# A minibinder against ribosomal protein S8

The surface we looked at was a patchwork of loops, bordered by the end of a helix and a few strand residues. It belongs to the 30S ribosomal protein S8 of an unclassified Candidatus Micrarchaeota archaeon, and the binder was a helical miniprotein of 63 residues.

Here is the target: MDTLADTMNSLKVAEAKGKSTVRVKVVSKLVKGVLDLLKENNYLNSVETDTAARHPEIVVELAGRITDCGVIKPRYAVKAASIEDYEHRVLPAQGVGLIILSTPKGLMTNVQAKKDNQGGRLLAYVY

And here is the starting binder: GYSEEELKELIDKYYKELEKKLKEKGNERMLARARYTVEEGMKHKAYAWPLRNLKRWLKEVDQ

The predicted pose of the binder on its target:
């Protein structure tokens, strides 16, 4: 079971159907971190953990800004210099979309990773 | 291939067709999504992407 893949697919499907919210029922630090990055980069309107239920859920408010998103498999380890090669393979155009990487400094976008000259493992894309 | 001006014209054509159908269906969320995609494409001079999505959404809107 790949919880991040399930989460990204839920976002993709909900955006395509025009829904305003998605409830993520299997919560992890990785999933929350990815969702927080999407919110910080204006792909989502809000990301809030709902602790009212016995098991926490993440409530995501969609912005209508996701055309496609998903996980990148396998999680290729890439040098900072190679990030642009993957941008060209995964994202629809220069400057459009994001790749999310796992790095020794934490999760970051391809934009921040290039700025920091930091390699990492590819996790997900959005555009 | 198409020139930049030809791509912009195709985007405008497909967007107007999609906009009409979405307004008839009252689907304001998809209308906002389509508008955002066109605006981002124009901002980045990334014309193939919005054009591809507009064509796909036109196909889907009648389903």
């Amino acid at each position: 079971m790949d919880t991040l893949a399930d989460t990204m697919n839920s976002l993709k499907v909900a955006e395509a159907k025009g829904k305003s919210t998605v409830r993520v029922k299997v919560v992890s630090k990785l999933v929350k971190g990815v969702l927080d990055l999407l919110k910080e980069n204006n792909y989502l309107n809000s990301v809030e953990t709902d602790t009212a239920a016995r098991h926490p859920e993440i409530v995501v408010e969609l912005a209508g800004r996701i055309t496609d998103c998903g996980v990148i498999k396998p999680r290729y380890a890439v040098k900072a210099a190679s990030i642009e090669d993957y941008e060209h393979r995964v994202l629809p155009a220069q400057g459009v979309g994001l790749i999310i990487l796992s790095t020794p400094k934490g999760l970051m976008t391809n934009v921040q990773a290039k700025k920091d000259n930091q390699g990492g493992r590819l996790l997900a894309y959005v555009y | 291939g198409y020139s930049e001006e030809e791509l912009k014209e195709l985007i405008d054509k497909y967007y107007k067709e999609l906009e009409k159908k979405l307004k008839e269906k009252g689907n304001e969320r998809m209308l906002a999504r389509a508008r955002y995609t066109v605006e981002e494409g124009m901002k980045h001079k990334a014309y193939a992407w919005p054009l591809r999505n507009l064509k796909r959404w036109l196909k889907e809107v009648d389903q």

Nothing was measured in a laboratory, so every structure and outcome here is a computed prediction. Each design was made from the best one so far, which I will call the template, and compared with it. Mutations were always in the binder.

## The binder's second and third helices

We began with Arg33→Tyr in helix 2 and Asn53→Gln in helix 3, and the modeled complex suggested looser binding than for the template. Neither this design nor the starting one could be placed reliably on the target, so no contacts could explain the loss.

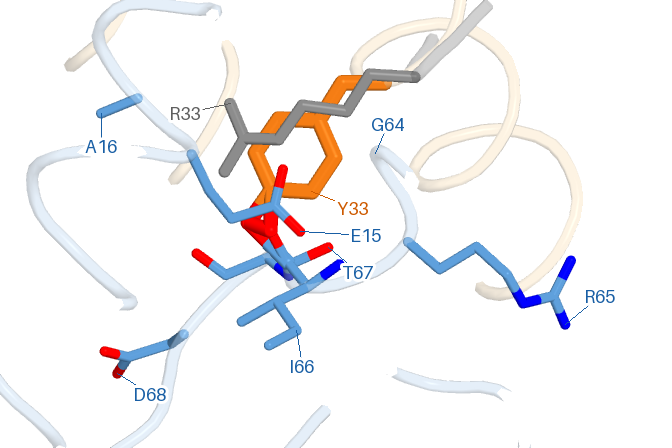
Arg33→Tyr near target Glu15, Gly64 and Ile66, with the old side chain gray, the new one orange and the target's residues blue. Dashes in these pictures mark polar contacts in a single prediction; the description keeps to bonds found in a majority of the models.

Next we modeled Trp49→Thr, in helix 3, and it appeared to impair binding. A large aromatic ring gave way to a small polar group, but with both placements uncertain, we could not say what the ring had touched.

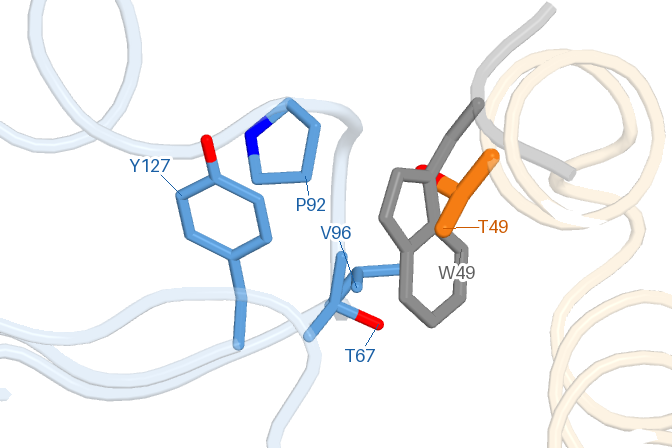
Trp49→Thr with target Thr67, Pro92, Val96 and Tyr127.

Relative to the template, Met30→Asn in helix 2 was predicted to disfavor complex formation. The side chain became shorter and more polar, and again there was no dependable structure to interpret.

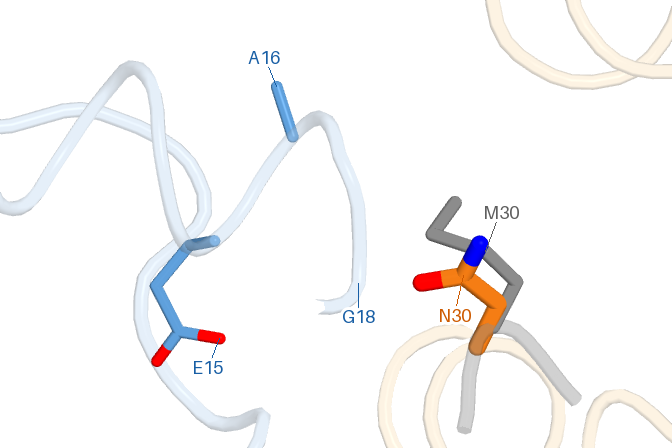
Met30→Asn with target Glu15, Ala16 and Gly18.

With Pro50→Ala in helix 3, binding was expected to strengthen, and this design became the template. The binder now had a credible position on the target, yet Ala50 made no lasting contact. Proline lacks the backbone NH that helices use for hydrogen bonding, so alanine may have helped by steadying the helix next to Trp49.

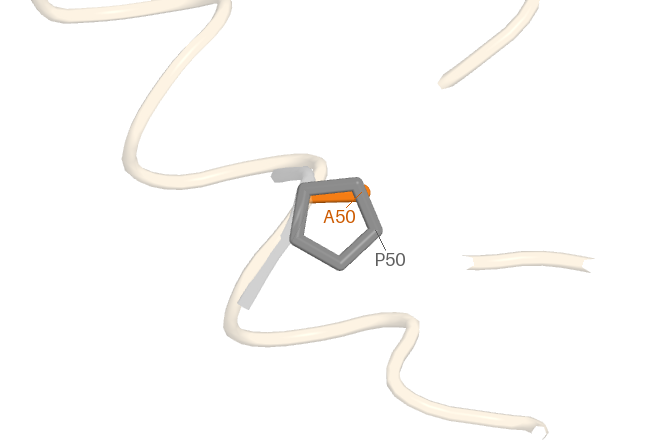
Pro50→Ala, with no target residue near enough to draw.

For Arg33→Asn, the prediction was a large setback. Arg33 had hydrogen-bonded to the backbone of target Ile66, and with asparagine the model no longer settled on a binding mode. The shorter side chain probably could not reach that backbone.

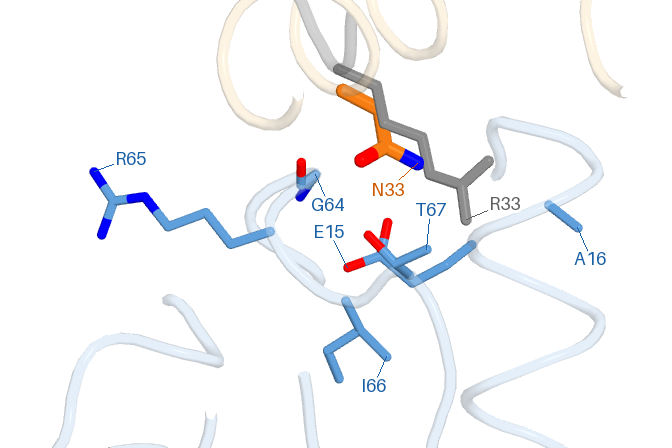
Arg33→Asn with target Glu15, Gly64 and Ile66.

## The surface around target Thr67

The modeled complex suggested that Trp49→Arg loosened binding greatly. In the template, the tryptophan lay against target Thr67, Pro92, Val96 and Tyr127, whereas the arginine design had no reliable placement. Small threonine and long, charged arginine had now both fared worse, which suggested that this largely nonpolar patch preferred a broad ring.

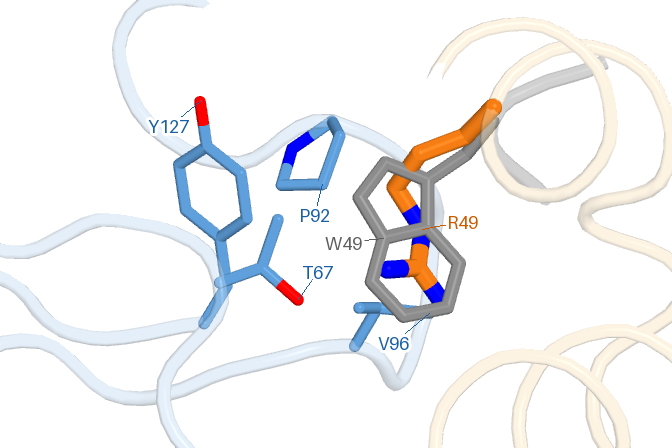
Trp49→Arg with target Thr67, Pro92, Val96 and Tyr127.

We then modeled Asn53→Val, one helical turn along, and it appeared to enhance binding greatly. Asparagine had only grazed target Thr67, but valine nestled against it, plausibly because its methyl groups suited the nonpolar part of the threonine. Binder Arg33 also gained packing against target Glu15 and Gly64. This became the template.

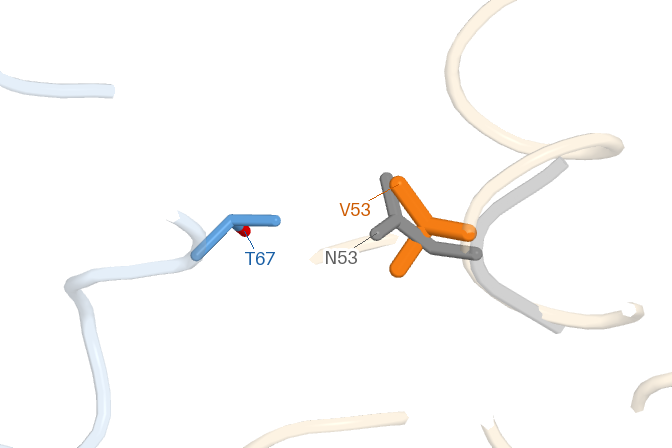
Asn53→Val with target Thr67.

Relative to that template, Gly1→His seemed to leave predicted complex formation about the same. Neither residue at the binder's amino terminus held any contact with the target, and the mutation was not kept.

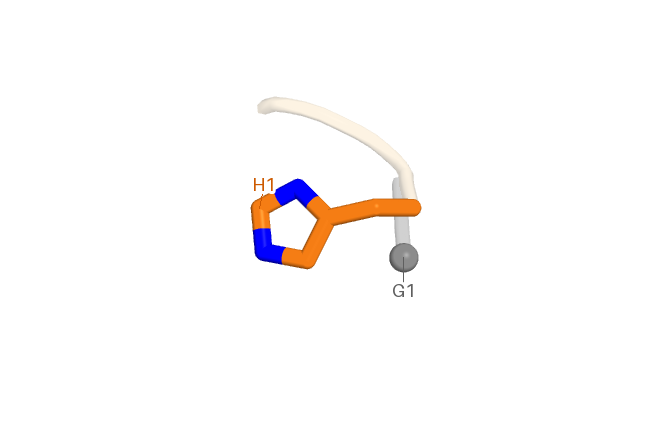
Gly1→His, with no target residue within drawing range.

## Helix 2 and the target's loops

When Met30→Asn was combined with Asp62→Asn in helix 3, binding was expected to weaken sharply. Met30 had brushed target Glu15, Ala16 and Gly18, and asparagine still brushed Glu15 and Gly18. Binder position 62 stayed clear of the target. Binder Arg29 even gained packing on target Leu62, and Arg33 a hydrogen bond to the backbone of target Glu15, so the contacts did not explain the drop.

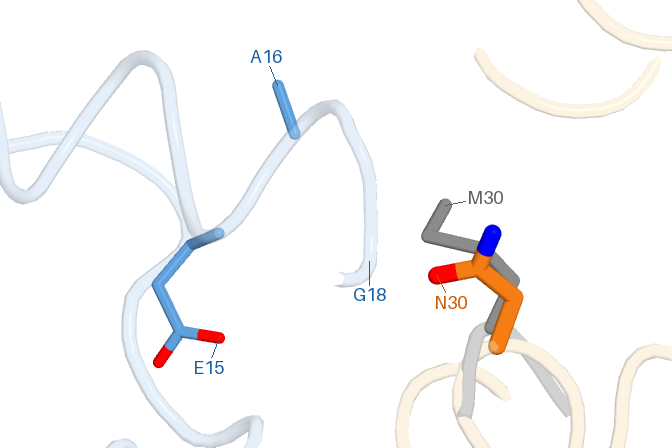
Met30→Asn with target Glu15, Ala16 and Gly18.

For Ala32→Ile with Tyr36→Arg, both in helix 2, the prediction was an improvement, and both were carried forward. Isoleucine lightly touched target Ala63 and Gly64, where alanine had made no stable contact. Arg36 rested on target Arg65, as tyrosine had, and added hydrogen bonds to that residue's backbone and to target Thr67. This design alone could not tell us which mutation mattered.

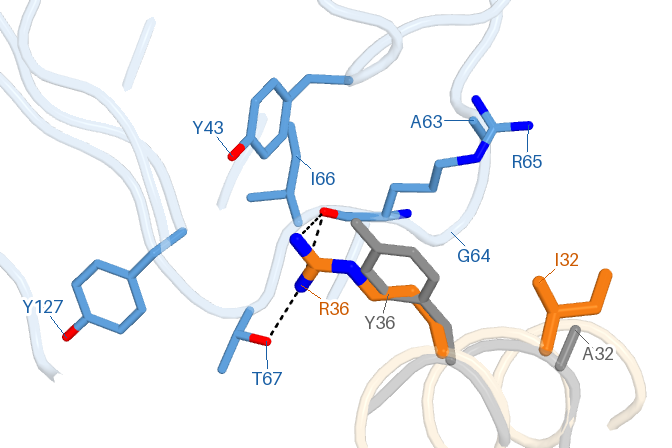
Tyr36→Arg and Ala32→Ile with target Ala63, Gly64, Arg65 and Thr67.

The modeled complex suggested that Arg36→Tyr, together with Val61→Ala in helix 3, left binding essentially unchanged, so the template stayed. Tyrosine kept the packing on target Arg65 but lost the hydrogen bonds, and binder Trp49 lost its packing on target Thr67. Position 61 did not engage the target. The result hinted that arginine's hydrogen bonds were worth less than they looked.

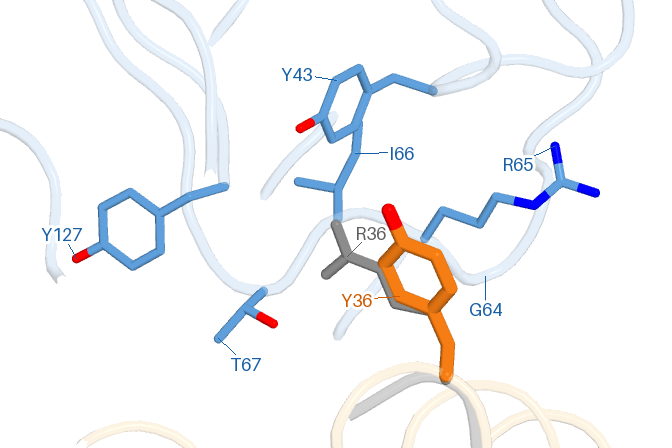
Arg36→Tyr with target Arg65 and Thr67.

Next we modeled Arg29→Lys with Arg36→Val, both in helix 2, and the pair appeared to impair binding severely. Arg29 had lain against target Gly18 and Ser20 and hydrogen-bonded to the backbone of target Leu62, while Arg36 had engaged target Arg65 and Thr67. Afterward, no placement was trustworthy. Lysine lacks arginine's flat guanidinium group and valine lacks its reach, so either mutation could have been responsible.

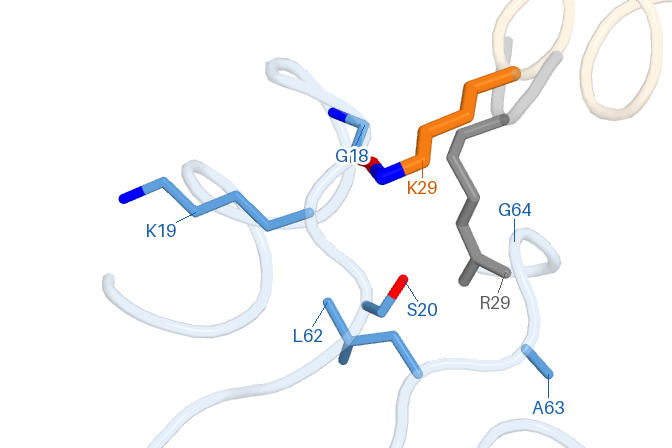
Arg29→Lys with target Gly18, Ser20 and Leu62.

Relative to the template, Met30→Asn on its own was predicted to strongly disfavor complex formation. Both side chains merely skimmed target Glu15 and Ala16, so the contacts again offered little explanation. Asparagine is more polar than methionine and less suited to a helix, and either property might account for its poor showing each time it appeared.

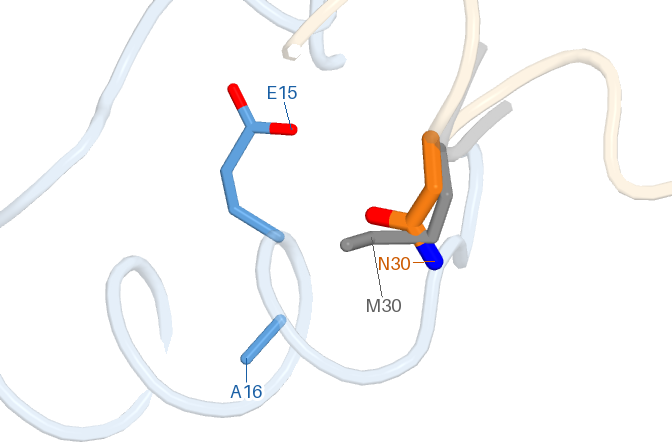
Met30→Asn with target Glu15 and Ala16.

With Arg33→Tyr and, in helix 3, Trp57→Thr, binding was expected to weaken greatly. Arg33 had packed against target Glu15 and Gly64 while hydrogen-bonding to the backbone of target Ile66, and Trp57 had just reached target Thr67. The new design lacked a well-defined binding mode. The earlier asparagine result made Arg33 the likelier cause, although the two mutations were not separated.

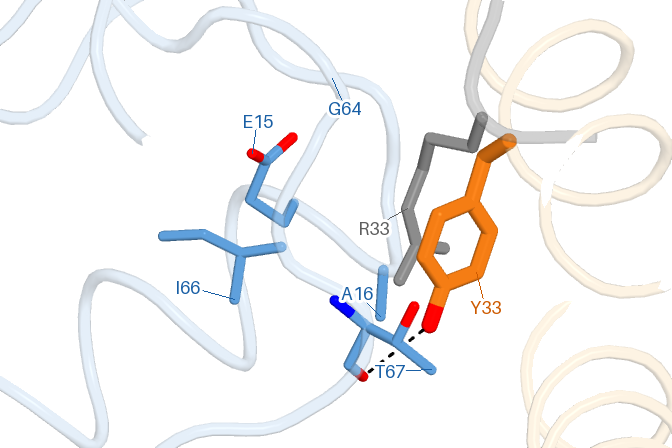
Arg33→Tyr with target Glu15, Gly64 and Ile66.

## Between target Ala16 and Thr67

For Asn27→Arg, in the loop before helix 2, with Thr37→Val inside that helix, the prediction was an improvement, and this became the template. Arg27 lightly touched target Ala16, where asparagine had held no contact, and binder Met30 now packed against the same alanine. Val37 grazed target Thr67 just as threonine had, with a methyl in place of the hydroxyl. A snugger fit at either end might explain the gain, but neither mutation was tried alone.

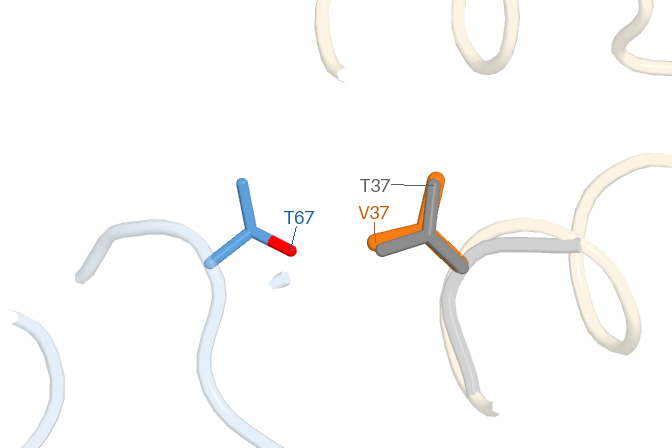
Thr37→Val with target Thr67.

The modeled complex suggested that Arg33→Lys loosened binding greatly. Where arginine had engaged target Glu15, Gly64 and the Ile66 backbone, lysine left the binder without a reliable position. Positive charge was evidently not enough. The site probably needed arginine's combination of reach, flat shape and hydrogen-bond donors, which asparagine and tyrosine also lacked.

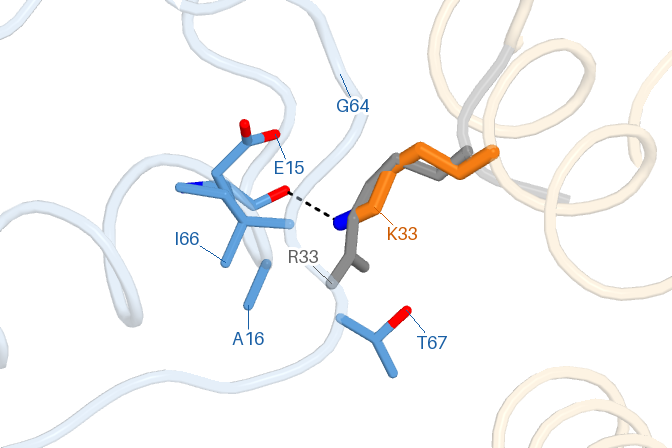
Arg33→Lys with target Glu15, Gly64 and Ile66.

## The contact with target Arg65

We modeled Arg36→Tyr with Asp62→Asn, and the pair appeared to leave binding unaffected, so it was not adopted. Tyrosine still leaned on target Arg65, without the hydrogen bonds to its backbone or to target Thr67. Binder position 62 remained out of contact, and removing its charge had no evident cost here.

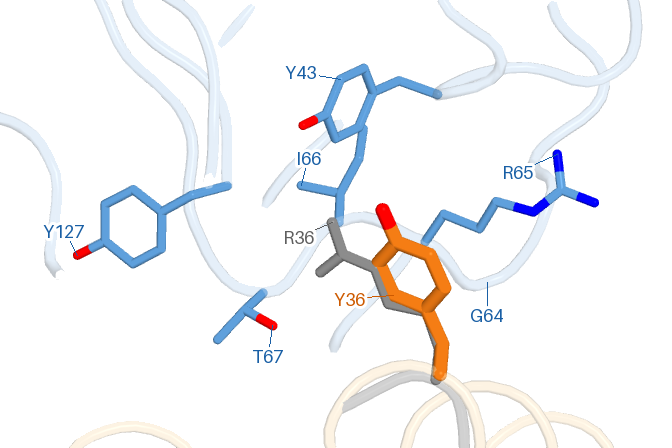
Arg36→Tyr with target Arg65 and Thr67.

Relative to the template, Arg36→Tyr alone also seemed to leave predicted complex formation about the same, and the template stayed. The hydrogen bonds disappeared, as did the packing of binder Met30 on target Ala16 and of binder Trp49 on target Thr67. What arginine and tyrosine shared was packing against target Arg65, perhaps because both offer a flat group on a long side chain. By inference, Ile32 was the likelier source of the earlier gain from that pair of mutations.

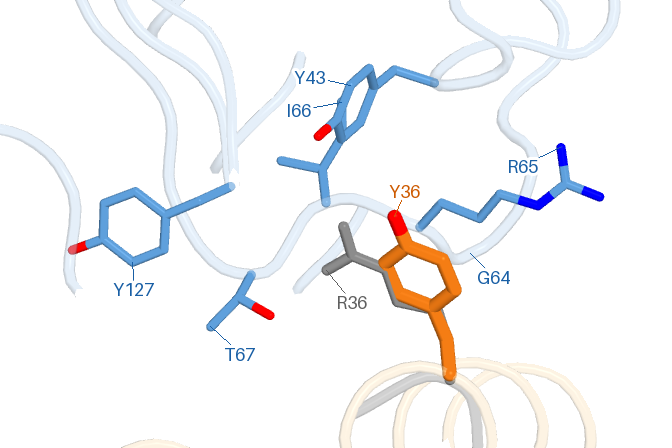
Arg36→Tyr with target Gly64, Arg65 and Thr67.

When Arg36→Tyr was combined with Lys45→Gly, in the loop between helices 2 and 3, binding was expected to persist largely unchanged. Tyrosine again kept the packing on target Arg65 and gave up the hydrogen bonds. Neither lysine nor glycine at position 45 held a contact with the target, and we retained the template.

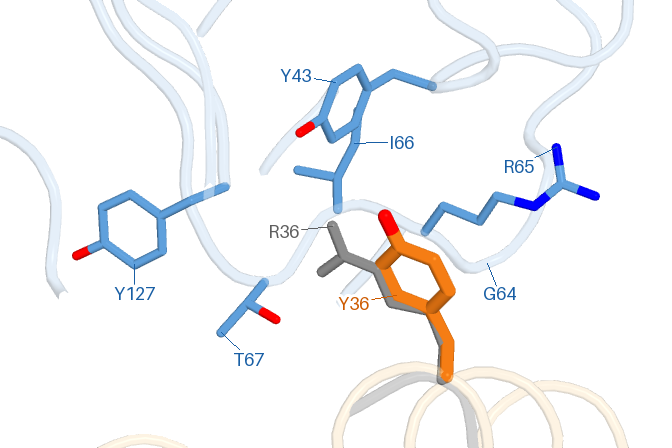
Arg36→Tyr with target Arg65, Ile66 and Thr67.

## The whole interface

The best design overall carried Asn27→Arg, Ala32→Ile, Tyr36→Arg, Thr37→Val, Pro50→Ala and Asn53→Val. It was predicted to bind far better than the starting design, and its interface was modeled with confidence.

Here is its sequence: GYSEEELKELIDKYYKELEKKLKEKGRERMLIRARRVVEEGMKHKAYAWALRVLKRWLKEVDQ

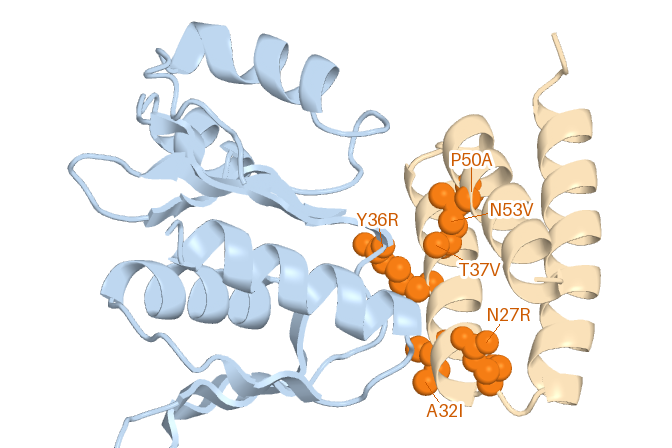
The whole final complex, with the target pale blue, the binder pale orange and the side chains that differ from the start as orange spheres.

So what did this target want? Along helix 2, the predictions favored side chains that could reach the backbone of the target's loops. The clearest case was arginine at binder position 33, against target Glu15, Gly64 and Ile66. Arg29 covered target Gly18, Lys19 and Ser20 and hydrogen-bonded to the backbones of Lys19 and Leu62, though it was never changed alone. Methionine was favored at position 30, beside target Ala16, and position 36 accepted either arginine or tyrosine against target Arg65.

On the more nonpolar side, the predictions favored tryptophan at binder position 49, across target Thr67, Pro92, Val96 and Tyr127, and a compact hydrophobic valine at position 53, against target Thr67. Binder His44 packed against target Gly95 and Val96 and hydrogen-bonded to the Gly95 backbone, but was never varied. Ile32, Arg27 and Val37 arrived in favorable pairs, with their individual contributions unresolved.

The predictions argued against replacing Arg33, even with lysine, against asparagine at position 30, against threonine or arginine at position 49, and against proline at position 50. They also disfavored combining lysine at position 29 with valine at position 36. Binder positions 1, 45, 61 and 62 lay outside the modeled interface, and the mutations tried there offered no evident gain.